Interviewer: The target is a bacterial YbhB/YbcL family Raf kinase inhibitor-like protein, possibly a single domain of it.

Its sequence is: MKLVSPAFACGEALPVDFTRHGANLSPALAWSELPTSTVTLALTCADPDASRLWYHWVIWNIPPHWTGLPQRFPRCAELQGLRQGTTSYRTLGFDGPEPPPGESHRYIFRLYALDRRLNLAAGAPAPQLERAMDGKVLATAGIKGLYTSPERSLSW

The starting minibinder, 63 residues long, is: QNNDEWTLEDFEDFFQFLMNLYENGSISREEMRELFEEVFEEYGLSRDEDFQDFLELFRSFFA

Backbone model:
């Protein structure tokens, strides 16, 4: 199972328009080589370098025949059975990086191939999604973007 | 500040994403129409003339 983005390579810089410092758009994502028994997909974006694990995107019940997500995915709770949850900002859909000035953080997009559709109400936070996926994950794939906040001006 | 206001270009980009899924066999023409209409209903800014040409083109594709 593979996950890629046309906007950045894994381990490279996440362009500013996919952060709160720019246009705050979700990046386009593409995937392939799903397990043949895949019934739905889920995806998260998380910052493990924040003071606590910070979720920037929570999405599940993605149709198994979709080949990716577009740039600027709609910030809706539900789209034809696809559901989105609440970020650590308490917002719905993708809500991008904003690390402290001068800090460089990792932003991990993780795709999960699931053996069933999840019965999880829209708006659920990532910990609830992770509990709902327990024992149902067939495969995972990930892509990592790096983002460094501009430093503050020094005054001497 | 997060302003989730969709422009005509945003709708055109989303339509192009759906068209790509349709062309590769991932969704049916009816599914494409349903997906687009749901997003347009949620994020449509106005019923003014700025969207009329796009809406006419969209409707003719599904006619």
């Amino acid at each position: 199972m593979k996950l890629v983005s046309p906007a950045f390579a894994c381990g490279e810089a996440l362009p500013v328009d996919f952060t709160r410092h720019g246009a705050n758009l979700s990046p386009a994502l593409a995937w392939s080589e799903l397990p043949t028994s895949t019934v739905t997909l889920a995806l998260t974006c998380a910052d493990p370098d924040a003071s606590r694990l910070w979720y920037h995107w929570v999405i599940w019940n993605i149709p198994p025949h979709w080949t990716g997500l577009p740039q600027r995915f709609p910030r809706c709770a539900e789209l034809q059975g696809l559901r989105q949850g609440t970020t650590s900002y308490r917002t719905l859909g993708f809500d991008g990086p904003e690390p402290p000035p001068g800090e460089s953080h990792r932003y991990i997009f993780r795709l999960y191939a699931l053996d069933r559709r999840l019965n999880l109400a829209a708006g659920a936070p990532a910990p609830q999604l992770e509990r709902a996926m327990d024992g149902k994950v067939l495969a995972t794939a990930g892509i990592k973007g790096l983002y460094t906040s501009p430093e503050r001006s020094l005054s001497w | 500040q997060n302003n989730d206001e969709w422009t005509l270009e945003d709708f055109e980009d989303f339509f192009q994403f759906l068209m790509n899924l349709y062309e590769n066999g991932s969704i049916s023409r009816e599914e494409m129409r349903e997906l687009f209409e749901e997003v347009f209903e949620e994020y449509g800014l106005s019923r003014d003339e700025d969207f009329q040409d796009f809406l006419e083109l969209f409707r003719s594709f599904f006619a």

Where do they meet?

Designer: On target loops, mainly from His65 to Gln80. The binder's first two helices cover the target's Trp66, Leu69, Pro70, Pro74 and Leu79, while its Asp4 and Asp10 pair with target arginines. Every structure and binding outcome here is computed, and nothing is measured.

Interviewer: Each mutant is compared with the best so far, the working design. Briefly, what do Glu38 to Asn and Tyr43 to Asp do to binding?

Designer: They are predicted to impair it severely. In the binder's second helix, Glu38 rests on target Leu79 and hydrogen-bonds to Gln80, while Tyr43 covers target Pro74 and bonds to the backbone of Arg75 and Cys76. The mutant has no reliable pose, perhaps because the shorter side chains cannot reach those partners.

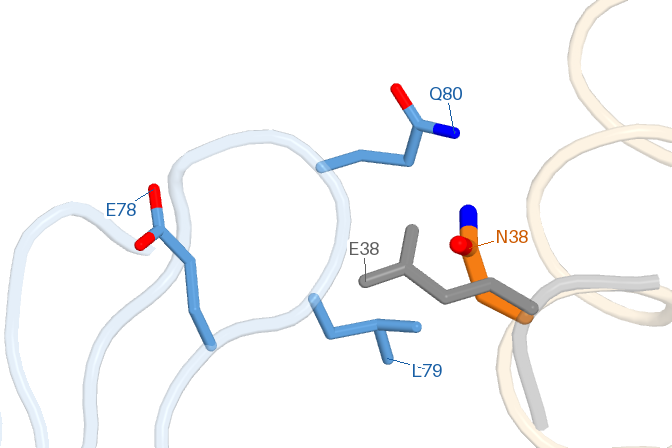
Glu38 to Asn, with the old side chain gray, the new one orange, and target Glu78, Leu79 and Gln80 blue. The close-ups each come from a single predicted structure, whose polar contacts are dashed; the text counts only contacts that most of the models share.

Interviewer: Are Asn2 to Asp and Leu35 to Ile worth making?

Designer: Not for binding; little change is expected, so neither is kept. Binder loop position 2 loses a faint touch on target Arg75. In the second helix, Ile35 keeps leucine's contacts with target Leu79 and Gln80 but misses Trp66. A reshaped hydrophobic side chain seems tolerable here.

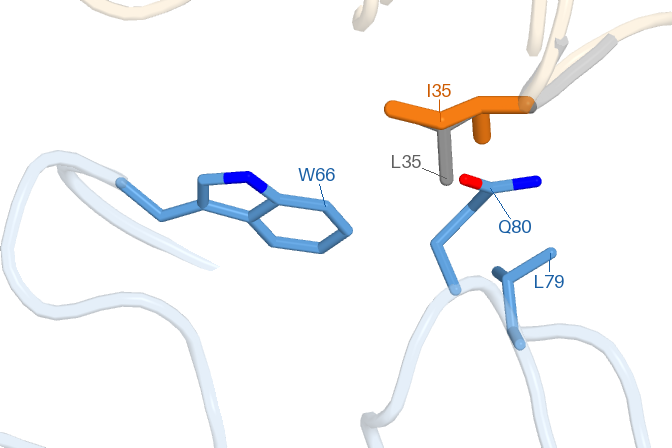
Leu35 to Ile, beside target Trp66, Leu79 and Gln80.

Interviewer: Would Asp10 to Lys with Tyr43 to Gly be preferred over the working design?

Designer: No, the working design is predicted to bind far better. The binder's first-helix Asp10 forms a salt bridge with target Arg72, which lysine would probably repel. Glycine removes the ring covering target Pro74 and may loosen the second helix. Either could explain why the mutant cannot be placed confidently.

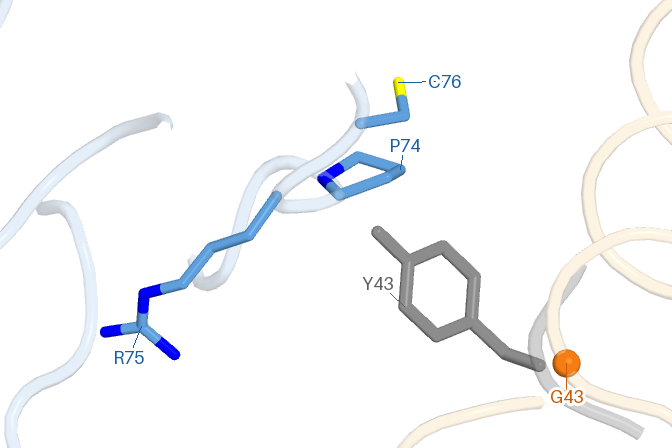
Tyr43 to Gly, laid onto the earlier pose, with target Pro74, Arg75 and Cys76.

Interviewer: Characterise the effect of Asn2 to Thr with Phe17 to Asn.

Designer: Very unfavourable: predicted binding suffers badly. The binder's Asn2 is peripheral, but its first-helix Phe17 lies against target Trp66, Gly68, Leu69 and Pro70. No dependable pose emerges, plausibly because a small polar amide covers that largely nonpolar patch poorly.

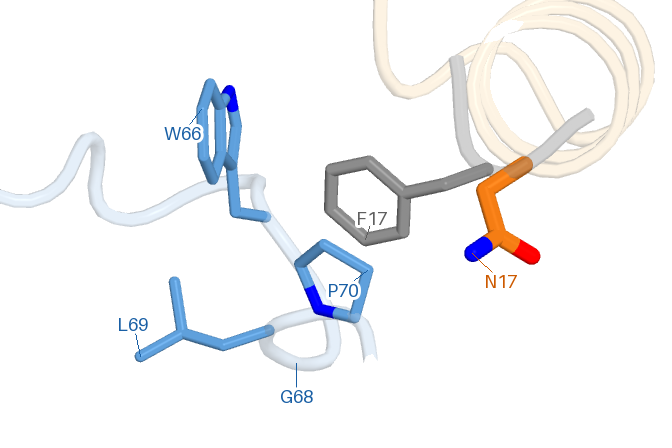
Phe17 to Asn, laid onto the earlier pose, with target Trp66, Gly68, Leu69 and Pro70.

Interviewer: In short, Phe17 to Met with Glu34 to Asp?

Designer: They greatly impair modelled binding, leaving the pose uncertain. The binder's second-helix Glu34 only grazes target Gln80. Methionine keeps position 17 hydrophobic but offers no flat ring to the target's Trp66 patch. Shape may therefore matter, although aspartate could also weaken the helix.

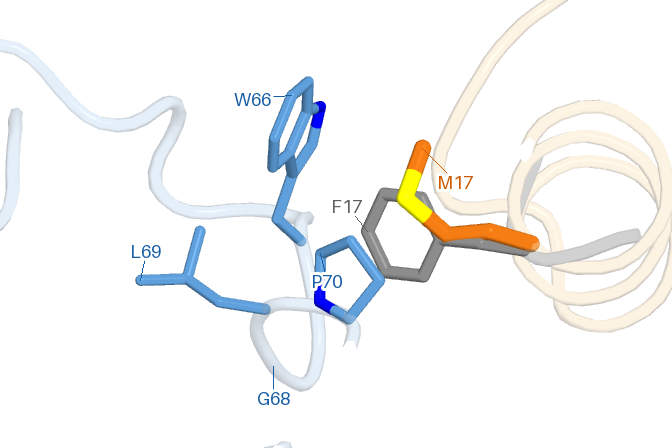
Phe17 to Met, laid onto the earlier pose, with target Trp66, Gly68, Leu69 and Pro70.

Interviewer: How about Trp6 to Ile with Glu34 to Gln? Worth it?

Designer: Probably not; binding is predicted to fall sharply. The binder's loop residue Trp6 lies against target Arg72 and Pro74, both natural partners for an aromatic face. Losing that face seems costlier than altering the marginal contact with target Gln80, but the mutant yields no trustworthy pose and neither substitution is isolated.

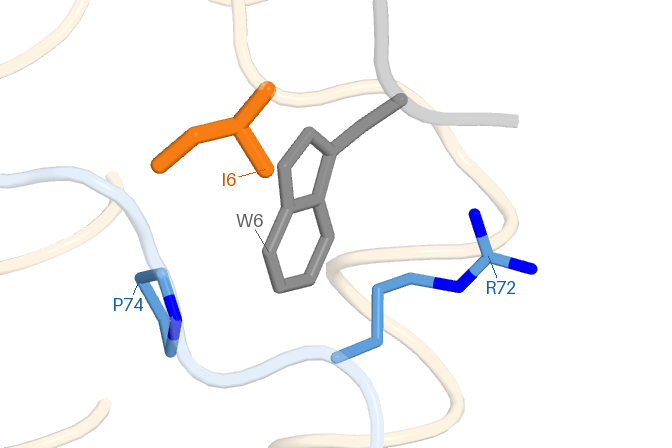
Trp6 to Ile, beside target Arg72 and Pro74.

Interviewer: Would Asn2 to Tyr with Phe17 to Leu engage the target better?

Designer: No, the working design is far ahead in predicted binding. Tyrosine adds bulk where the binder skims target Arg75, and leucine removes the ring facing the target's Trp66 patch. With no convincing pose, I can only infer that hydrophobicity alone may be insufficient at binder position 17.

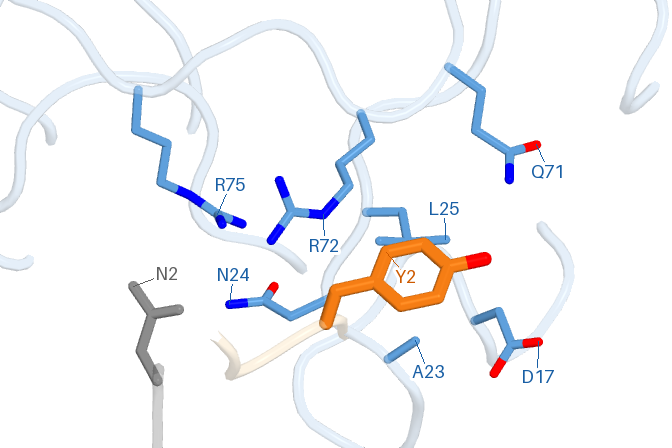
Asn2 to Tyr, laid onto the earlier pose, with target Asp17, Ala23, Asn24, Leu25, Gln71, Arg72 and Arg75.

Interviewer: How would you characterise Phe17 to Trp with Ser26 to Arg?

Designer: Favourable: predicted binding improves, and both enter the working design. Trp17 keeps an aromatic face on target Trp66, Leu69 and Pro70, though not Gly68. In the binder's connecting loop, Arg26 gives up serine's hydrogen bond to the target's His65 backbone but lies along His65 and Thr67. Binder Glu31 also gains contact with His65, including a hydrogen bond. The benefit could come from either substitution or both.

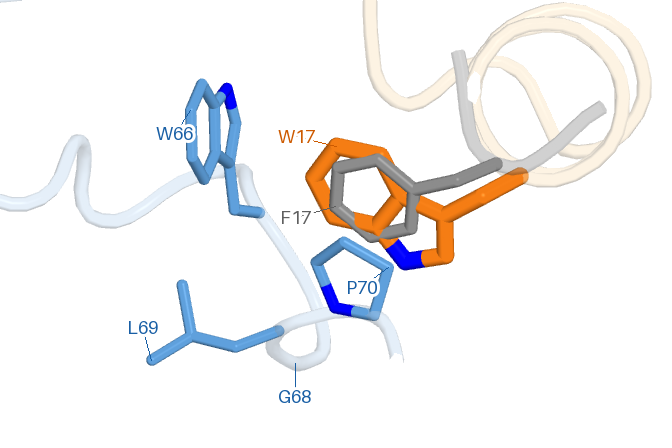
Phe17 to Trp, beside target Trp66, Gly68, Leu69 and Pro70.

Interviewer: Briefly, Asp4 to His with Glu31 to Ile?

Designer: They impair computed binding heavily. The binder's loop residue Asp4 loses its salt bridges to target Arg72 and Arg75, and its second-helix Glu31 loses hydrogen bonds to target His65 and Trp66. Neither replacement finds a lasting contact, and binder Glu5 loses its backbone bond to Arg72. Polar anchoring appears to weaken at both ends of the site.

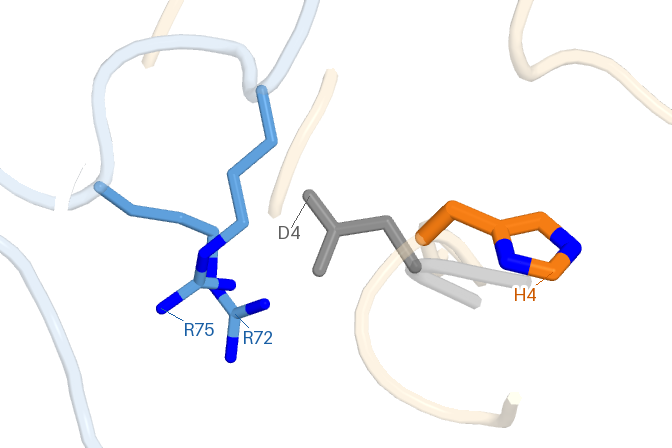
Asp4 to His, beside target Arg72 and Arg75.

Interviewer: Is Leu35 to Ile with Glu42 to Phe worthwhile?

Designer: Probably, yes. A gain in binding is predicted, and both second-helix substitutions carry forward. Glu42 has no stable partner, whereas Phe42 settles against target Arg75 and Cys76. Ile35 holds target Trp66 and Leu79 but leaves Gln80. Added nonpolar coverage may outweigh the hydrogen bonds lost between binder Glu5 and target Arg72, and binder Tyr43 and target Cys76.

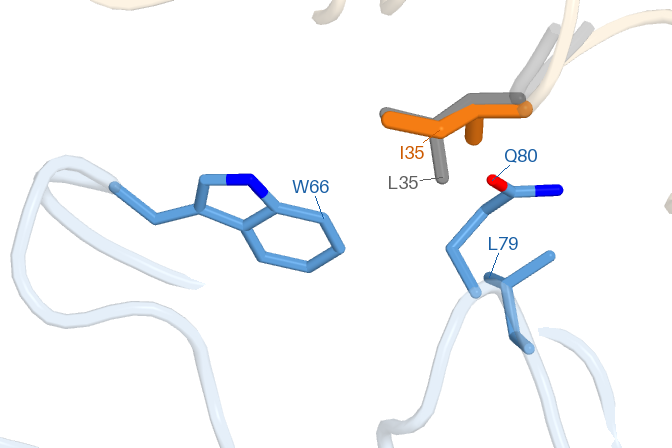
Leu35 to Ile, beside target Trp66, Leu79 and Gln80.

Interviewer: Would Asp4 to Asn with Phe40 to Ile be preferred over this working design?

Designer: No, the working design is expected to bind better. By now binder Asp4 only brushes target Arg75, and asparagine loses that touch. Second-helix position 40 has no persistent target contact either way, so direct contacts explain little. Elsewhere, binder Tyr43 loses its bond to the Arg75 backbone, while Ile35 and Glu38 gain packing against target Gln80.

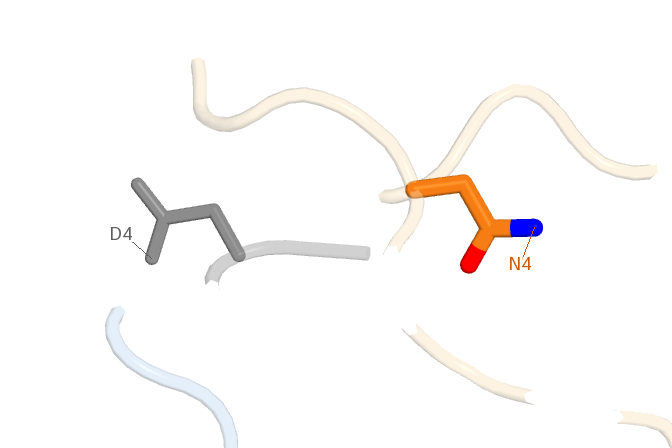
Asp4 to Asn, with the old binder laid onto the new pose and no target residue close enough to draw.

Interviewer: Characterise Leu21 to Gln with Phe42 to Val.

Designer: Strongly unfavourable for predicted binding. In the first helix, Gln21 trades leucine's packing against target Trp66 for a hydrogen bond to Thr67. The smaller Val42 leaves target Arg75 and scarcely reaches Cys76. Binder Trp17, Arg26 and Ile35 also lose target Trp66, His65 and Leu79 respectively, though Ile35 gains Gln80. The new contacts apparently cannot repay so much lost packing.

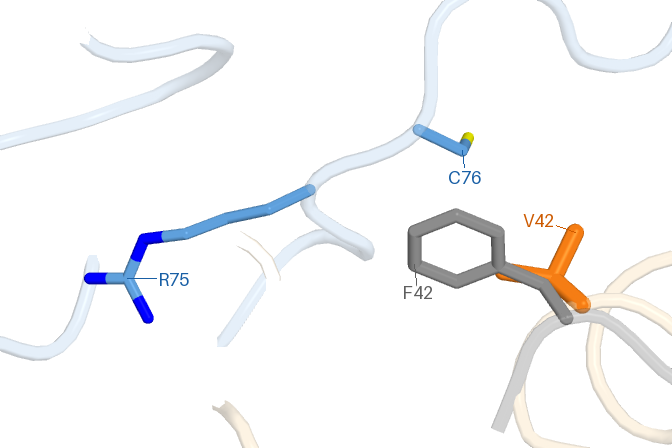
Phe42 to Val, beside target Arg75 and Cys76.

Interviewer: In brief, Phe14 to Tyr with Trp17 to Met?

Designer: They are predicted to impair binding severely, and no credible pose remains. The binder's first-helix Phe14 spans target Pro70 and Pro74, where an added hydroxyl might be awkward to bury. Methionine again removes the ring facing target Trp66, Leu69 and Pro70, so tyrosine's own effect is unknown.

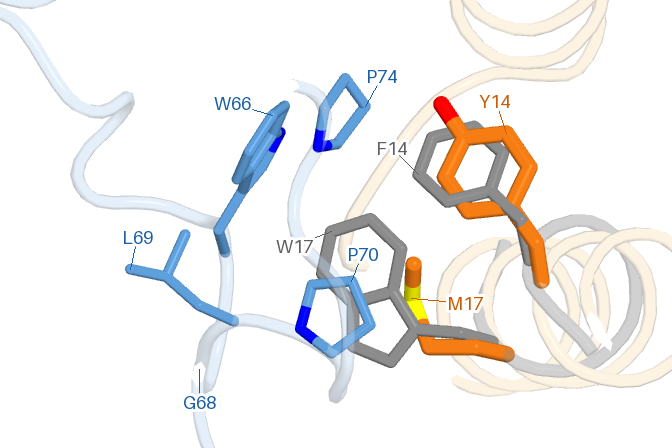
Trp17 to Met and Phe14 to Tyr, laid onto the earlier pose, with target Trp66, Gly68, Leu69, Pro70 and Pro74.

Interviewer: What about Asn3 to Pro with Glu34 to Lys? Worth including?

Designer: Not for binding; it is expected to stay about level, so neither is kept. Unlike asparagine, the binder's loop residue Pro3 nestles against target Arg75 and makes a backbone hydrogen bond with it. Lys34 meets target Gln80 more fully than glutamate does. The contacts don't explain the lack of gain.

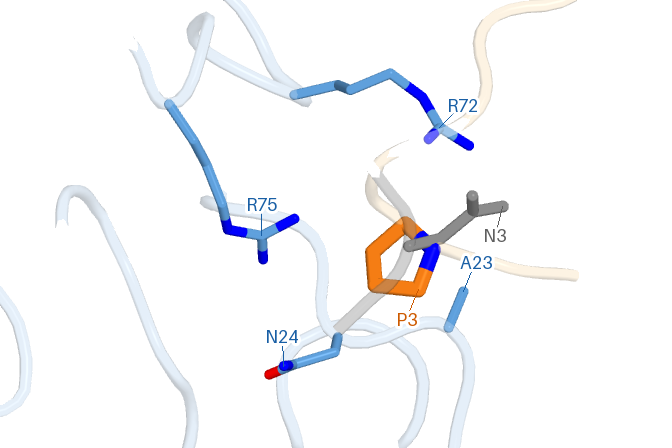
Asn3 to Pro, beside target Ala23, Asn24, Arg72 and Arg75.

Interviewer: Would Asn2 to Asp with Trp17 to Phe beat the working design?

Designer: No; neither design is predicted to bind appreciably better, so the working design stays. Asp2 drops the faint touch on target Arg75. Phe17 covers the same patch as tryptophan plus target Gly68, and binder Ile35 shifts from target Trp66 to Gln80. Either ring seems to serve, which cautions against crediting the earlier gain to tryptophan.

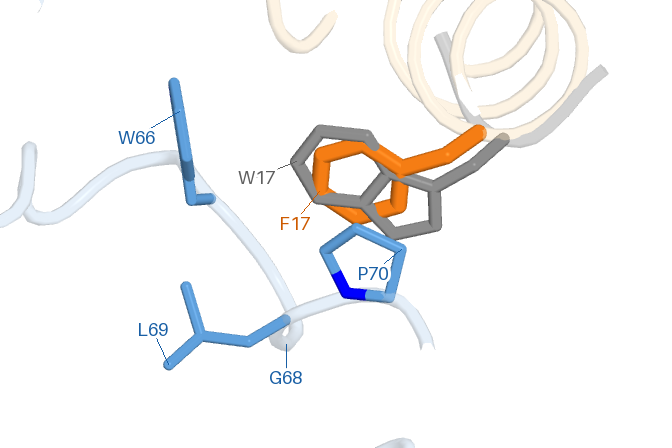
Trp17 to Phe, beside target Trp66, Gly68, Leu69 and Pro70.

Interviewer: Describe the effect of Asn2 to Gln with Arg26 to Pro.

Designer: Unfavourable: modelled binding suffers. Gln2 loses the glancing contact with target Arg75, and Pro26 keeps target Thr67 but leaves His65. Binder Leu21 also loses target Trp66, while Ile35 gains target Gln80. Proline's rigid backbone may reshape the connecting loop.

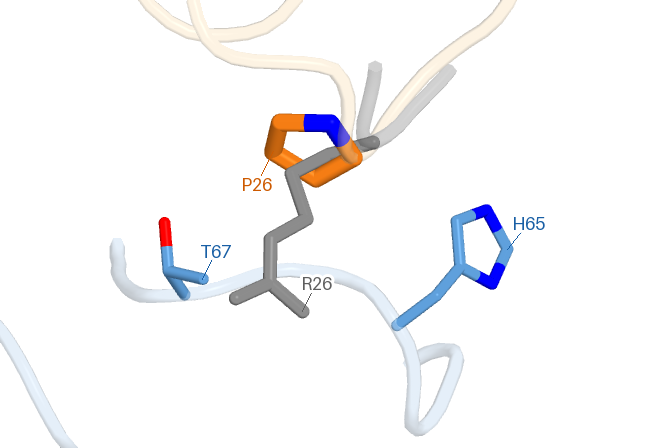
Arg26 to Pro, beside target His65 and Thr67.

Interviewer: Which design comes out best?

Designer: The one carrying Phe17 to Trp, Ser26 to Arg, Leu35 to Ile and Glu42 to Phe. It is predicted to bind far better than the start, with a confidently modelled interface.

Its sequence is: QNNDEWTLEDFEDFFQWLMNLYENGRISREEMREIFEEVFEFYGLSRDEDFQDFLELFRSFFA

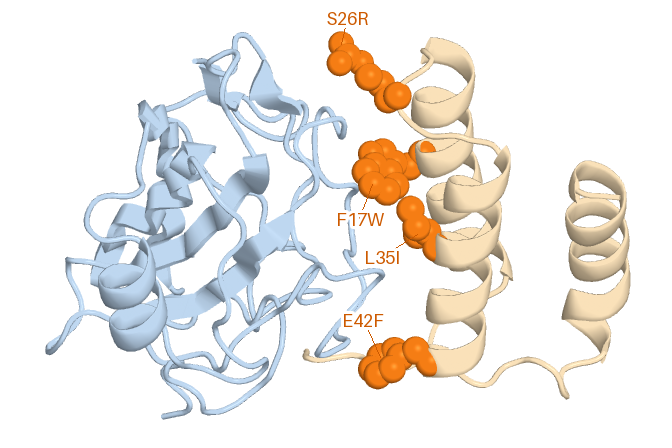
The whole final complex, target pale blue and binder pale orange, with side chains that differ from the start as orange spheres.

Interviewer: What does this target want from a binder?

Designer: The predictions favour aromatic coverage of its loops: binder Trp6, Phe14 and Tyr43 around target Pro74, Phe42 against target Arg75 and Cys76, and Phe or Trp at binder position 17 over the target's Trp66 patch. Aliphatic binder residues Leu21, Val39 and Ile or Leu at 35 fill in around target Trp66 and Leu79.

They also favour polar partners around that core: Asp10 for target Arg72, Glu31 for target His65, Glu38 for target Gln80, and the long Arg26 along target His65 and Thr67.

Because the substitutions come in pairs, individual preferences remain inferences. Still, the predictions argue against replacing interface rings with nonaromatic side chains, removing acidic anchors, making binder position 21 polar or putting proline at 26.